Scientist: This site on a Legionellaceae adenylyl-sulfate kinase mixes hydrophobic patches with acidic side chains. How does a nanobody cover the former while giving the latter polar partners?

The target is: MLIIFGGLPGTGKTTIAKQLAQTIQAVYLRIDTIEQVLQHSKLISADCLGPEGYLIAYELAKDNLALGLKVVADSVNPIDITRNDWLTVAQHVGVPSLAIEVICSNQTEHRRRVEERTADIEHHVLPTWQEVMDKDYQPWDNVDLQLDTAVLSVEENVKKIIDLLPY

The starting nanobody is: EVQLVESGGGLVQPGGSLTLSCAASGSSFRIYIMAWYRQAPGKKRELVAGIYFDGSAIYADSVKGRFTISRDNAKNSVYLQMNSLRAEDTAVYYCAVVVFGYGQLAHWGQGTLVTVSS

Computed backbone of the complex, before any changes:
């Protein structure tokens, strides 16, 4: 099973995705981790970094899903092109998928989280509140589950996901 | 900081052709995805076509075989060749880009109007 996360920075998406992956013993794939390693290793210069994080994550997801493992994919998914590519990964292997959007409906709290976050990946530069608020994120109309971290705790949101899983 | 300049919209007769172009500037990173969306009056914005840095393309079913997306990575430019235009293709067309690096945020252009009318 492929579990696909999306959402703006600072919504609590990564916290939920990590806790879910730990709880269900899934392979956790984070695009930011892959991109930061490529940039920091100097294999790709910072100004030449492109889609490599997504392309690597897609292939790693296919390999692990083909082994019968659960996969949690953690990325922003800002437009339907990447969202559809994750669905294609699941379709290619012939496994079910669950698309999850994480939002924070309390804008004051969302801003506080964006501005007060520290990076959990070494040398990761986080976006500013202005960059988040310029609405660089397409509405996700057909997502399977929308989670609002202004309403439920991380633990409560993880339980909602587990209740939808087919096992 | 990413700036998008769209051009090529206008009035065209049914069955005609147009080419839309969009140039992106101000990015320190490669542009992962370049795309065209459209919004007709009273409708939601919808994907028309998208193209990855490697040239792999995706199309909405409604435009397959009529529209072709392409990109010039050296110029950070994306093009939409629209052939066999129909009245239902009338919309404001938006350029969108996803720039990888920090935040993985999308950027949108201001739009260019395409009108298909006799």
């Amino acid at each position: 099973m492929l579990i696909i996360f999306g959402g703006l920075p600072g919504t609590g998406k990564t916290t939920i995705a990590k806790q879910l992956a730990q709880t269900i013993q899934a392979v956790y794939l984070r695009i930011d981790t892959i991109e930061q390693v490529l940039q920091h290793s100097k294999l790709i210069s910072a100004d030449c970094l492109g889609p490599e994080g997504y392309l690597i994550a897609y292939e790693l997801a296919k390999d692990n899903l083909a082994l019968g493992l659960k996969v949690v994919a953690d990325s922003v998914n800002p437009i339907d092109i990447t969202r559809n590519d994750w669905l294609t990964v699941a379709q290619h292997v012939g496994v079910p998928s669950l698309a999850i959007e994480v939002i924070c409906s309390n804008q004051t709290e969302h801003r506080r989280r964006v501005e007060e976050r520290t990076a959990d990946i070494e040398h990761h530069v986080l976006p500013t509140w202005q960059e988040v608020m310029d609405k660089d994120y397409q509405p996700w109309d057909n997502v399977d589950l929308q989670l609002d971290t202004a309403v439920l705790s991380v633990e409560e949101n993880v339980k909602k996901i587990i209740d939808l899983l087919p096992y | 900081e990413v700036q998008l300049v769209e051009s090529g919209g206008g009035l065209v007769q049914p069955g005609g052709s147009l080419t839309l172009s969009c140039a992106a500037s101000g990015s320190s990173f490669r542009i992962y995805i370049m795309a065209w969306y459209r919004q007709a009056p009273g409708k939601k914005r919808e994907l028309v076509a998208g193209i990855y840095f490697d040239g792999s393309a995706i199309y909405a079913d409604s435009v397959k075989g009529r529209f072709t997306i392409s990109r010039d990575n050296a110029k950070n430019s994306v093009y939409l060749q629209m052939n066999s235009l129909r009245a239902e293709d009338t919309a404001v067309y938006y350029c969108a880009v996803v720039v990888f690096g920090y935040g993985q945020l999308a950027h949108w252009g201001q739009g260019t109007l395409v009108t298909v009318s006799s």

Colleague: Every structure and binding outcome here is computed, not measured. Numbering runs sequentially along each chain, without an antibody scheme.

Scientist: For the first trial, tighter or looser binding after A106L in CDR3?

Colleague: Looser, by prediction. The binder's A106 rests against target D136, their backbones hydrogen-bonded. Leucine may crowd that close approach, but the variant has no reliable pose to confirm it.

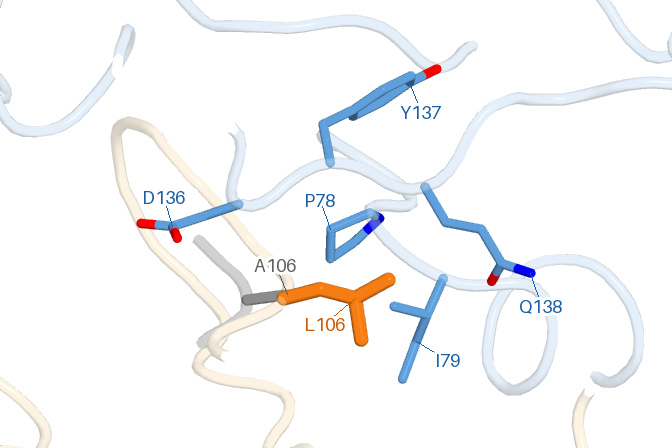
A106L overlaid on the parent pose near target P78, D136 and Q138, with the old side chain gray, the new orange and target residues blue. Only one of the repeated predictions is pictured each time, with dashes for its possible hydrogen bonds; a bond that most other predictions lack is treated as absent in the text.

Scientist: Does the F100A variant bind more tightly than the parent sequence?

Colleague: No, far less tightly in the model. This CDR3 ring lies against target E35, G50, P51 and Y54. With alanine, the binder cannot be placed confidently, suggesting that the ring is an anchor.

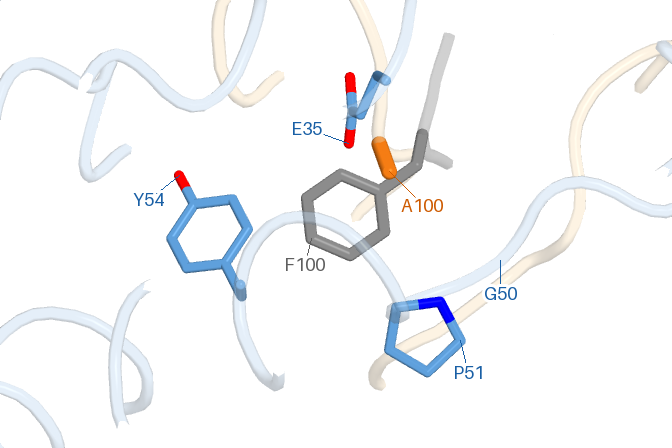
F100A overlaid on the parent pose near target E35, G50, P51 and Y54.

Scientist: How's binding affected by Y32R in CDR1?

Colleague: Very negatively, by prediction. The tyrosine sits against target P51 and Y54. Losing that packing may matter in this sequence, but the variant's pose is too uncertain to tell.

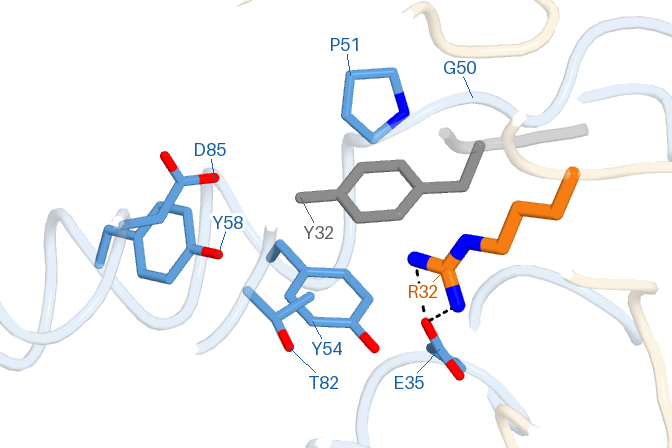
Y32R near target P51, Y54, Y58 and D85.

Scientist: Is pairing F29G with Y32R likely to hurt the interaction?

Colleague: No, it is predicted to help greatly, and this becomes the parent sequence. In CDR1, F29 covers target A46 and L49, whereas glycine only grazes A46 and D47. The new arginine lies against target Y54, hydrogen-bonds to Y58 and forms a salt bridge with D85. Binder G101 and Y102 gain hydrogen bonds to target E35 and E131 respectively, though binder R30 loses its salt bridge to E52.

Since Y32R alone fares badly, removing the bulky F29 may let the loop seat the arginine. F29G alone is untested.

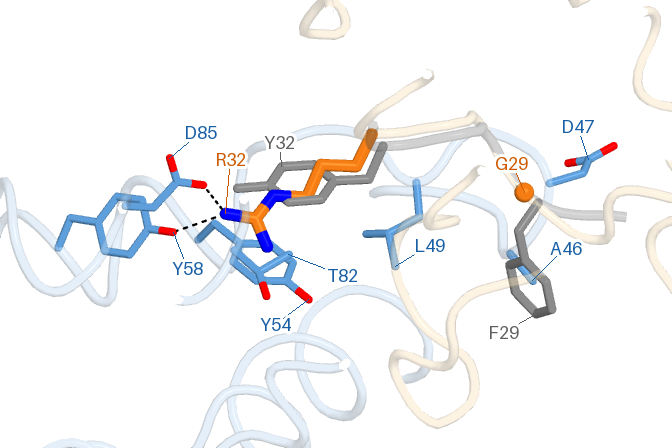
F29G and Y32R near target A46, L49, Y54, Y58 and D85.

Scientist: Weaker or stronger: the binder with Y52H in CDR2?

Colleague: Stronger, as modelled, and the change carries forward. Both rings touch and hydrogen-bond to target D85, but histidine gives up the contact with I81. A smaller ring may fit better where binder R32 also reaches D85, although the contacts alone don't explain the gain.

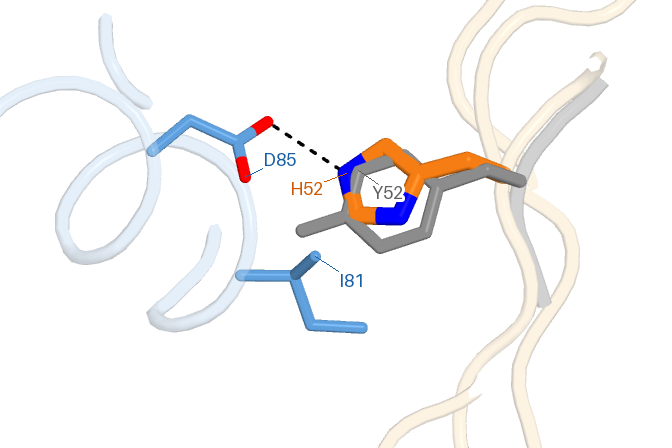
Y52H near target I81 and D85.

Scientist: Tighter or looser after H52Y with L105N?

Colleague: Much looser, by prediction. Tyrosine regains target I81 but undoes the preceding improvement. In CDR3, asparagine trades leucine's hydrophobic contact with target P9 for a hydrogen bond to K135, and binder Y102 loses its bond to E131. Both changes may contribute.

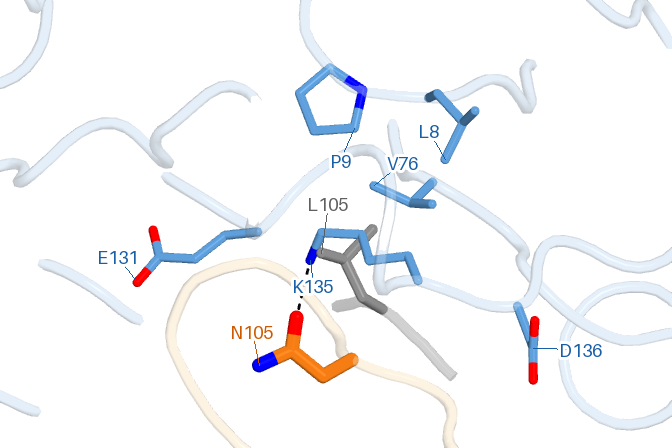
L105N near target P9, E131 and K135.

Scientist: Does the variant with R32Y and Y102F bind more tightly than the parent sequence?

Colleague: No, less tightly in the model. Binder Y32 hydrogen-bonds to target D85 but cannot form arginine's salt bridge. In CDR3, Y102 lies along target V125, L126 and P127, hydrogen-bonding to E131 and the L126 backbone, while phenylalanine finds no lasting contact. This trial cannot separate the two effects.

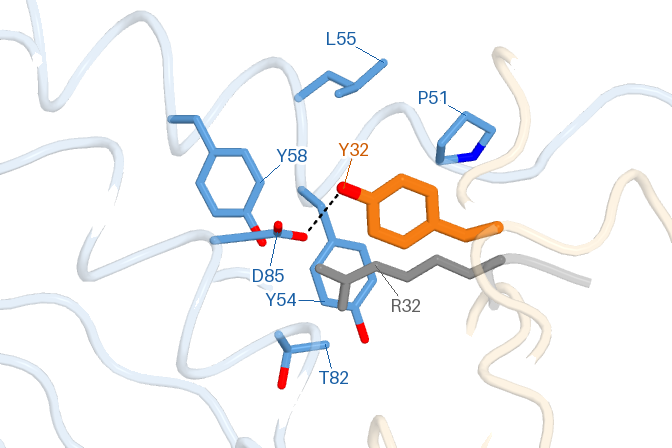
R32Y near target P51, Y54, Y58 and D85.

Scientist: How's binding affected by G50M with Y102M?

Colleague: Very negatively, as computed. The binder's G50, in CDR2, just brushes target I81, so methionine may lack room there. Y102's ring and hydroxyl disappear too. Without a trustworthy pose, the cause stays open.

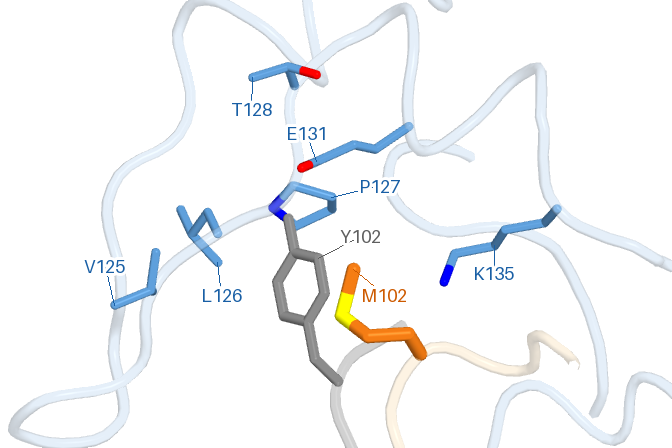
Y102M near target V125, L126, P127 and E131.

Scientist: Is Y102Q likely to hurt the interaction?

Colleague: No, predicted binding stays about the same, and the parent sequence stands. Glutamine keeps no steady hold on the target, so tyrosine's contacts around L126 and E131 apparently add little net benefit.

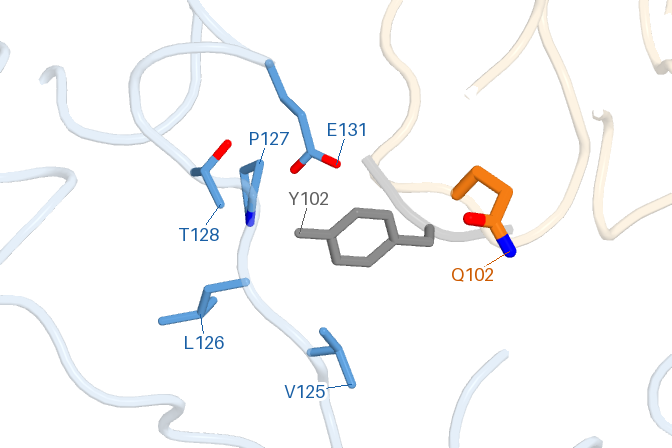
Y102Q near target V125, L126, P127 and E131.

Scientist: Weaker or stronger with H52Y and F100S?

Colleague: Much weaker, by prediction. Serine still touches target L49 and G50 and hydrogen-bonds to the G50 backbone, but loses P51 and Y54. Binder R32 also loses its hydrogen bond to Y54. H52Y keeps the bond to target D85 while reversing a favorable change, so the cost may be shared.

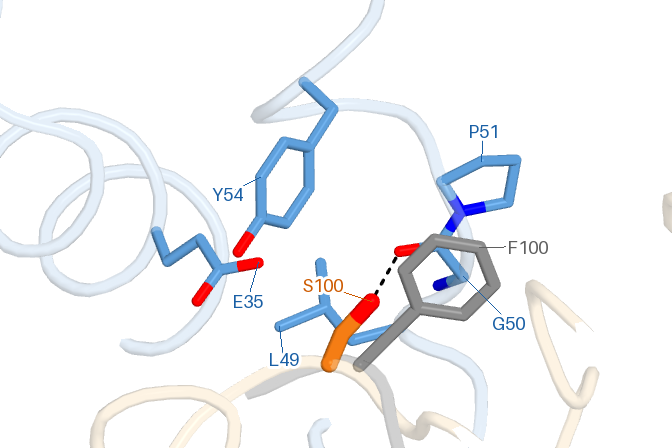
F100S near target L49, G50, P51 and Y54.

Scientist: Tighter or looser after G50V with G101D?

Colleague: Far looser in the model, with no dependable pose. Binder G101 hydrogen-bonds through its backbone to target E35, which aspartate might repel. Valine adds bulk near target I81. Either glycine might need to stay small, but neither is tested alone.

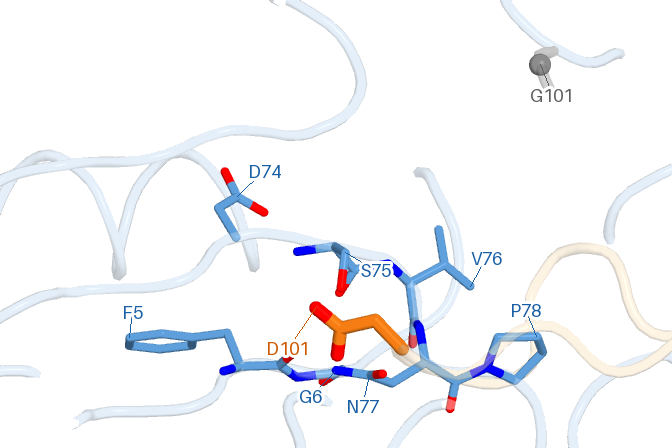
G101D overlaid on the parent pose near target D74, S75, V76 and N77.

Scientist: Does F100S alone bind more tightly than the parent sequence?

Colleague: No, less tightly, by prediction. Serine hydrogen-bonds to target E35 and the G50 backbone, which apparently does not repay the lost ring packing on P51 and Y54. The setback is smaller than with H52Y added, consistent with histidine helping.

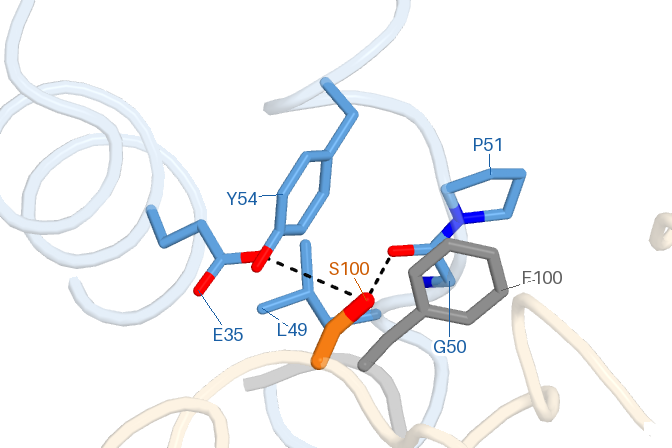
F100S near target E35, G50, P51 and Y54.

Scientist: How's binding affected by Y102R?

Colleague: It isn't, really, in the model, so the parent sequence stays. Arginine finds no stable partner, even with acidic target E131 nearby. As with glutamine, tyrosine's contacts look dispensable.

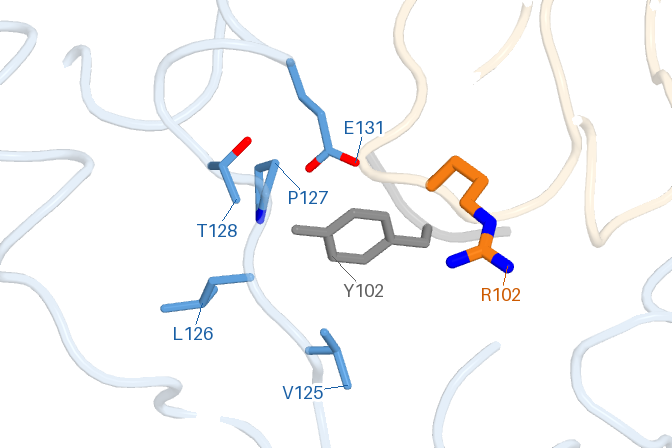
Y102R near target V125, L126, P127 and E131.

Scientist: Is R30Y in CDR1 likely to hurt?

Colleague: Yes, it is expected to weaken binding. Arginine leans on target L49, whereas tyrosine touches C48 and makes a backbone hydrogen bond with L49. Binder Y102 slips off target V125, but these shifts don't clearly explain the loss.

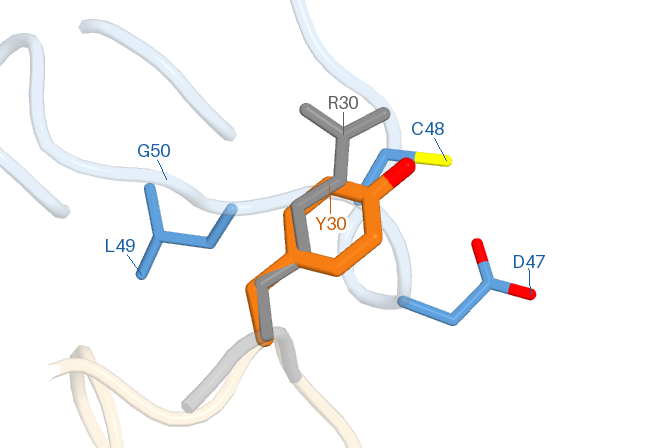
R30Y near target D47, C48, L49 and G50.

Scientist: Weaker or stronger with R32W?

Colleague: Much weaker, as computed. Tryptophan rests against target Y54 and Y58 but loses arginine's hydrogen bonds to both and its salt bridge to D85. Aromatic bulk seems a poor substitute for that polar network.

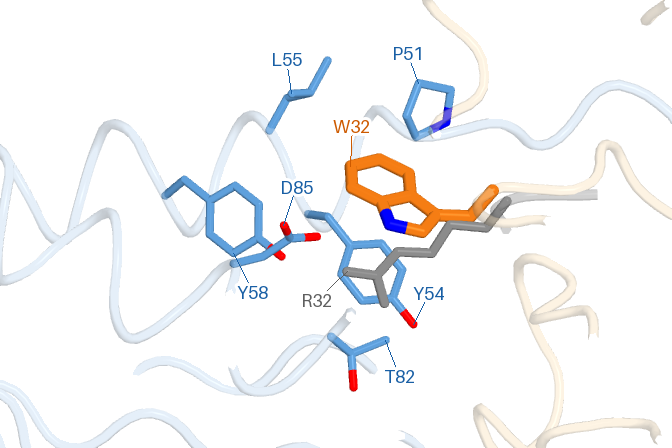
R32W near target Y54, Y58, T82 and D85.

Scientist: Which design is best overall?

Colleague: The one carrying F29G, Y32R and Y52H, which has a confidently modelled interface and far better predicted binding than the start: EVQLVESGGGLVQPGGSLTLSCAASGSSGRIRIMAWYRQAPGKKRELVAGIHFDGSAIYADSVKGRFTISRDNAKNSVYLQMNSLRAEDTAVYYCAVVVFGYGQLAHWGQGTLVTVSS

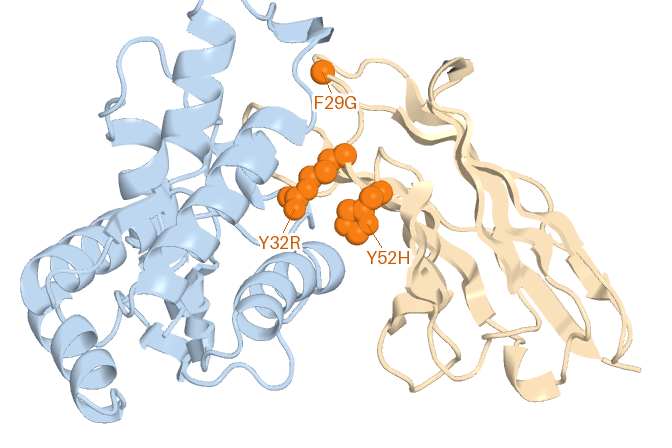
The final complex, with the target pale blue, the binder pale orange and side chains differing from the start as orange spheres.

Scientist: What does this target want from a binder?

Colleague: The predictions favor arginine at binder position 32, linking target Y54, Y58 and D85, provided glycine replaces phenylalanine at 29. They favor histidine at 52, also meeting D85, and phenylalanine at 100, covering target L49, G50, P51 and Y54. Binder position 102 is more forgiving, accepting glutamine or arginine.

They disfavor shrinking binder F100, replacing the seated R32 with tryptophan, and introducing tyrosine at 30 or leucine at 106. Keeping binder G50, G101 and L105 also looks prudent, though that evidence comes only from paired changes.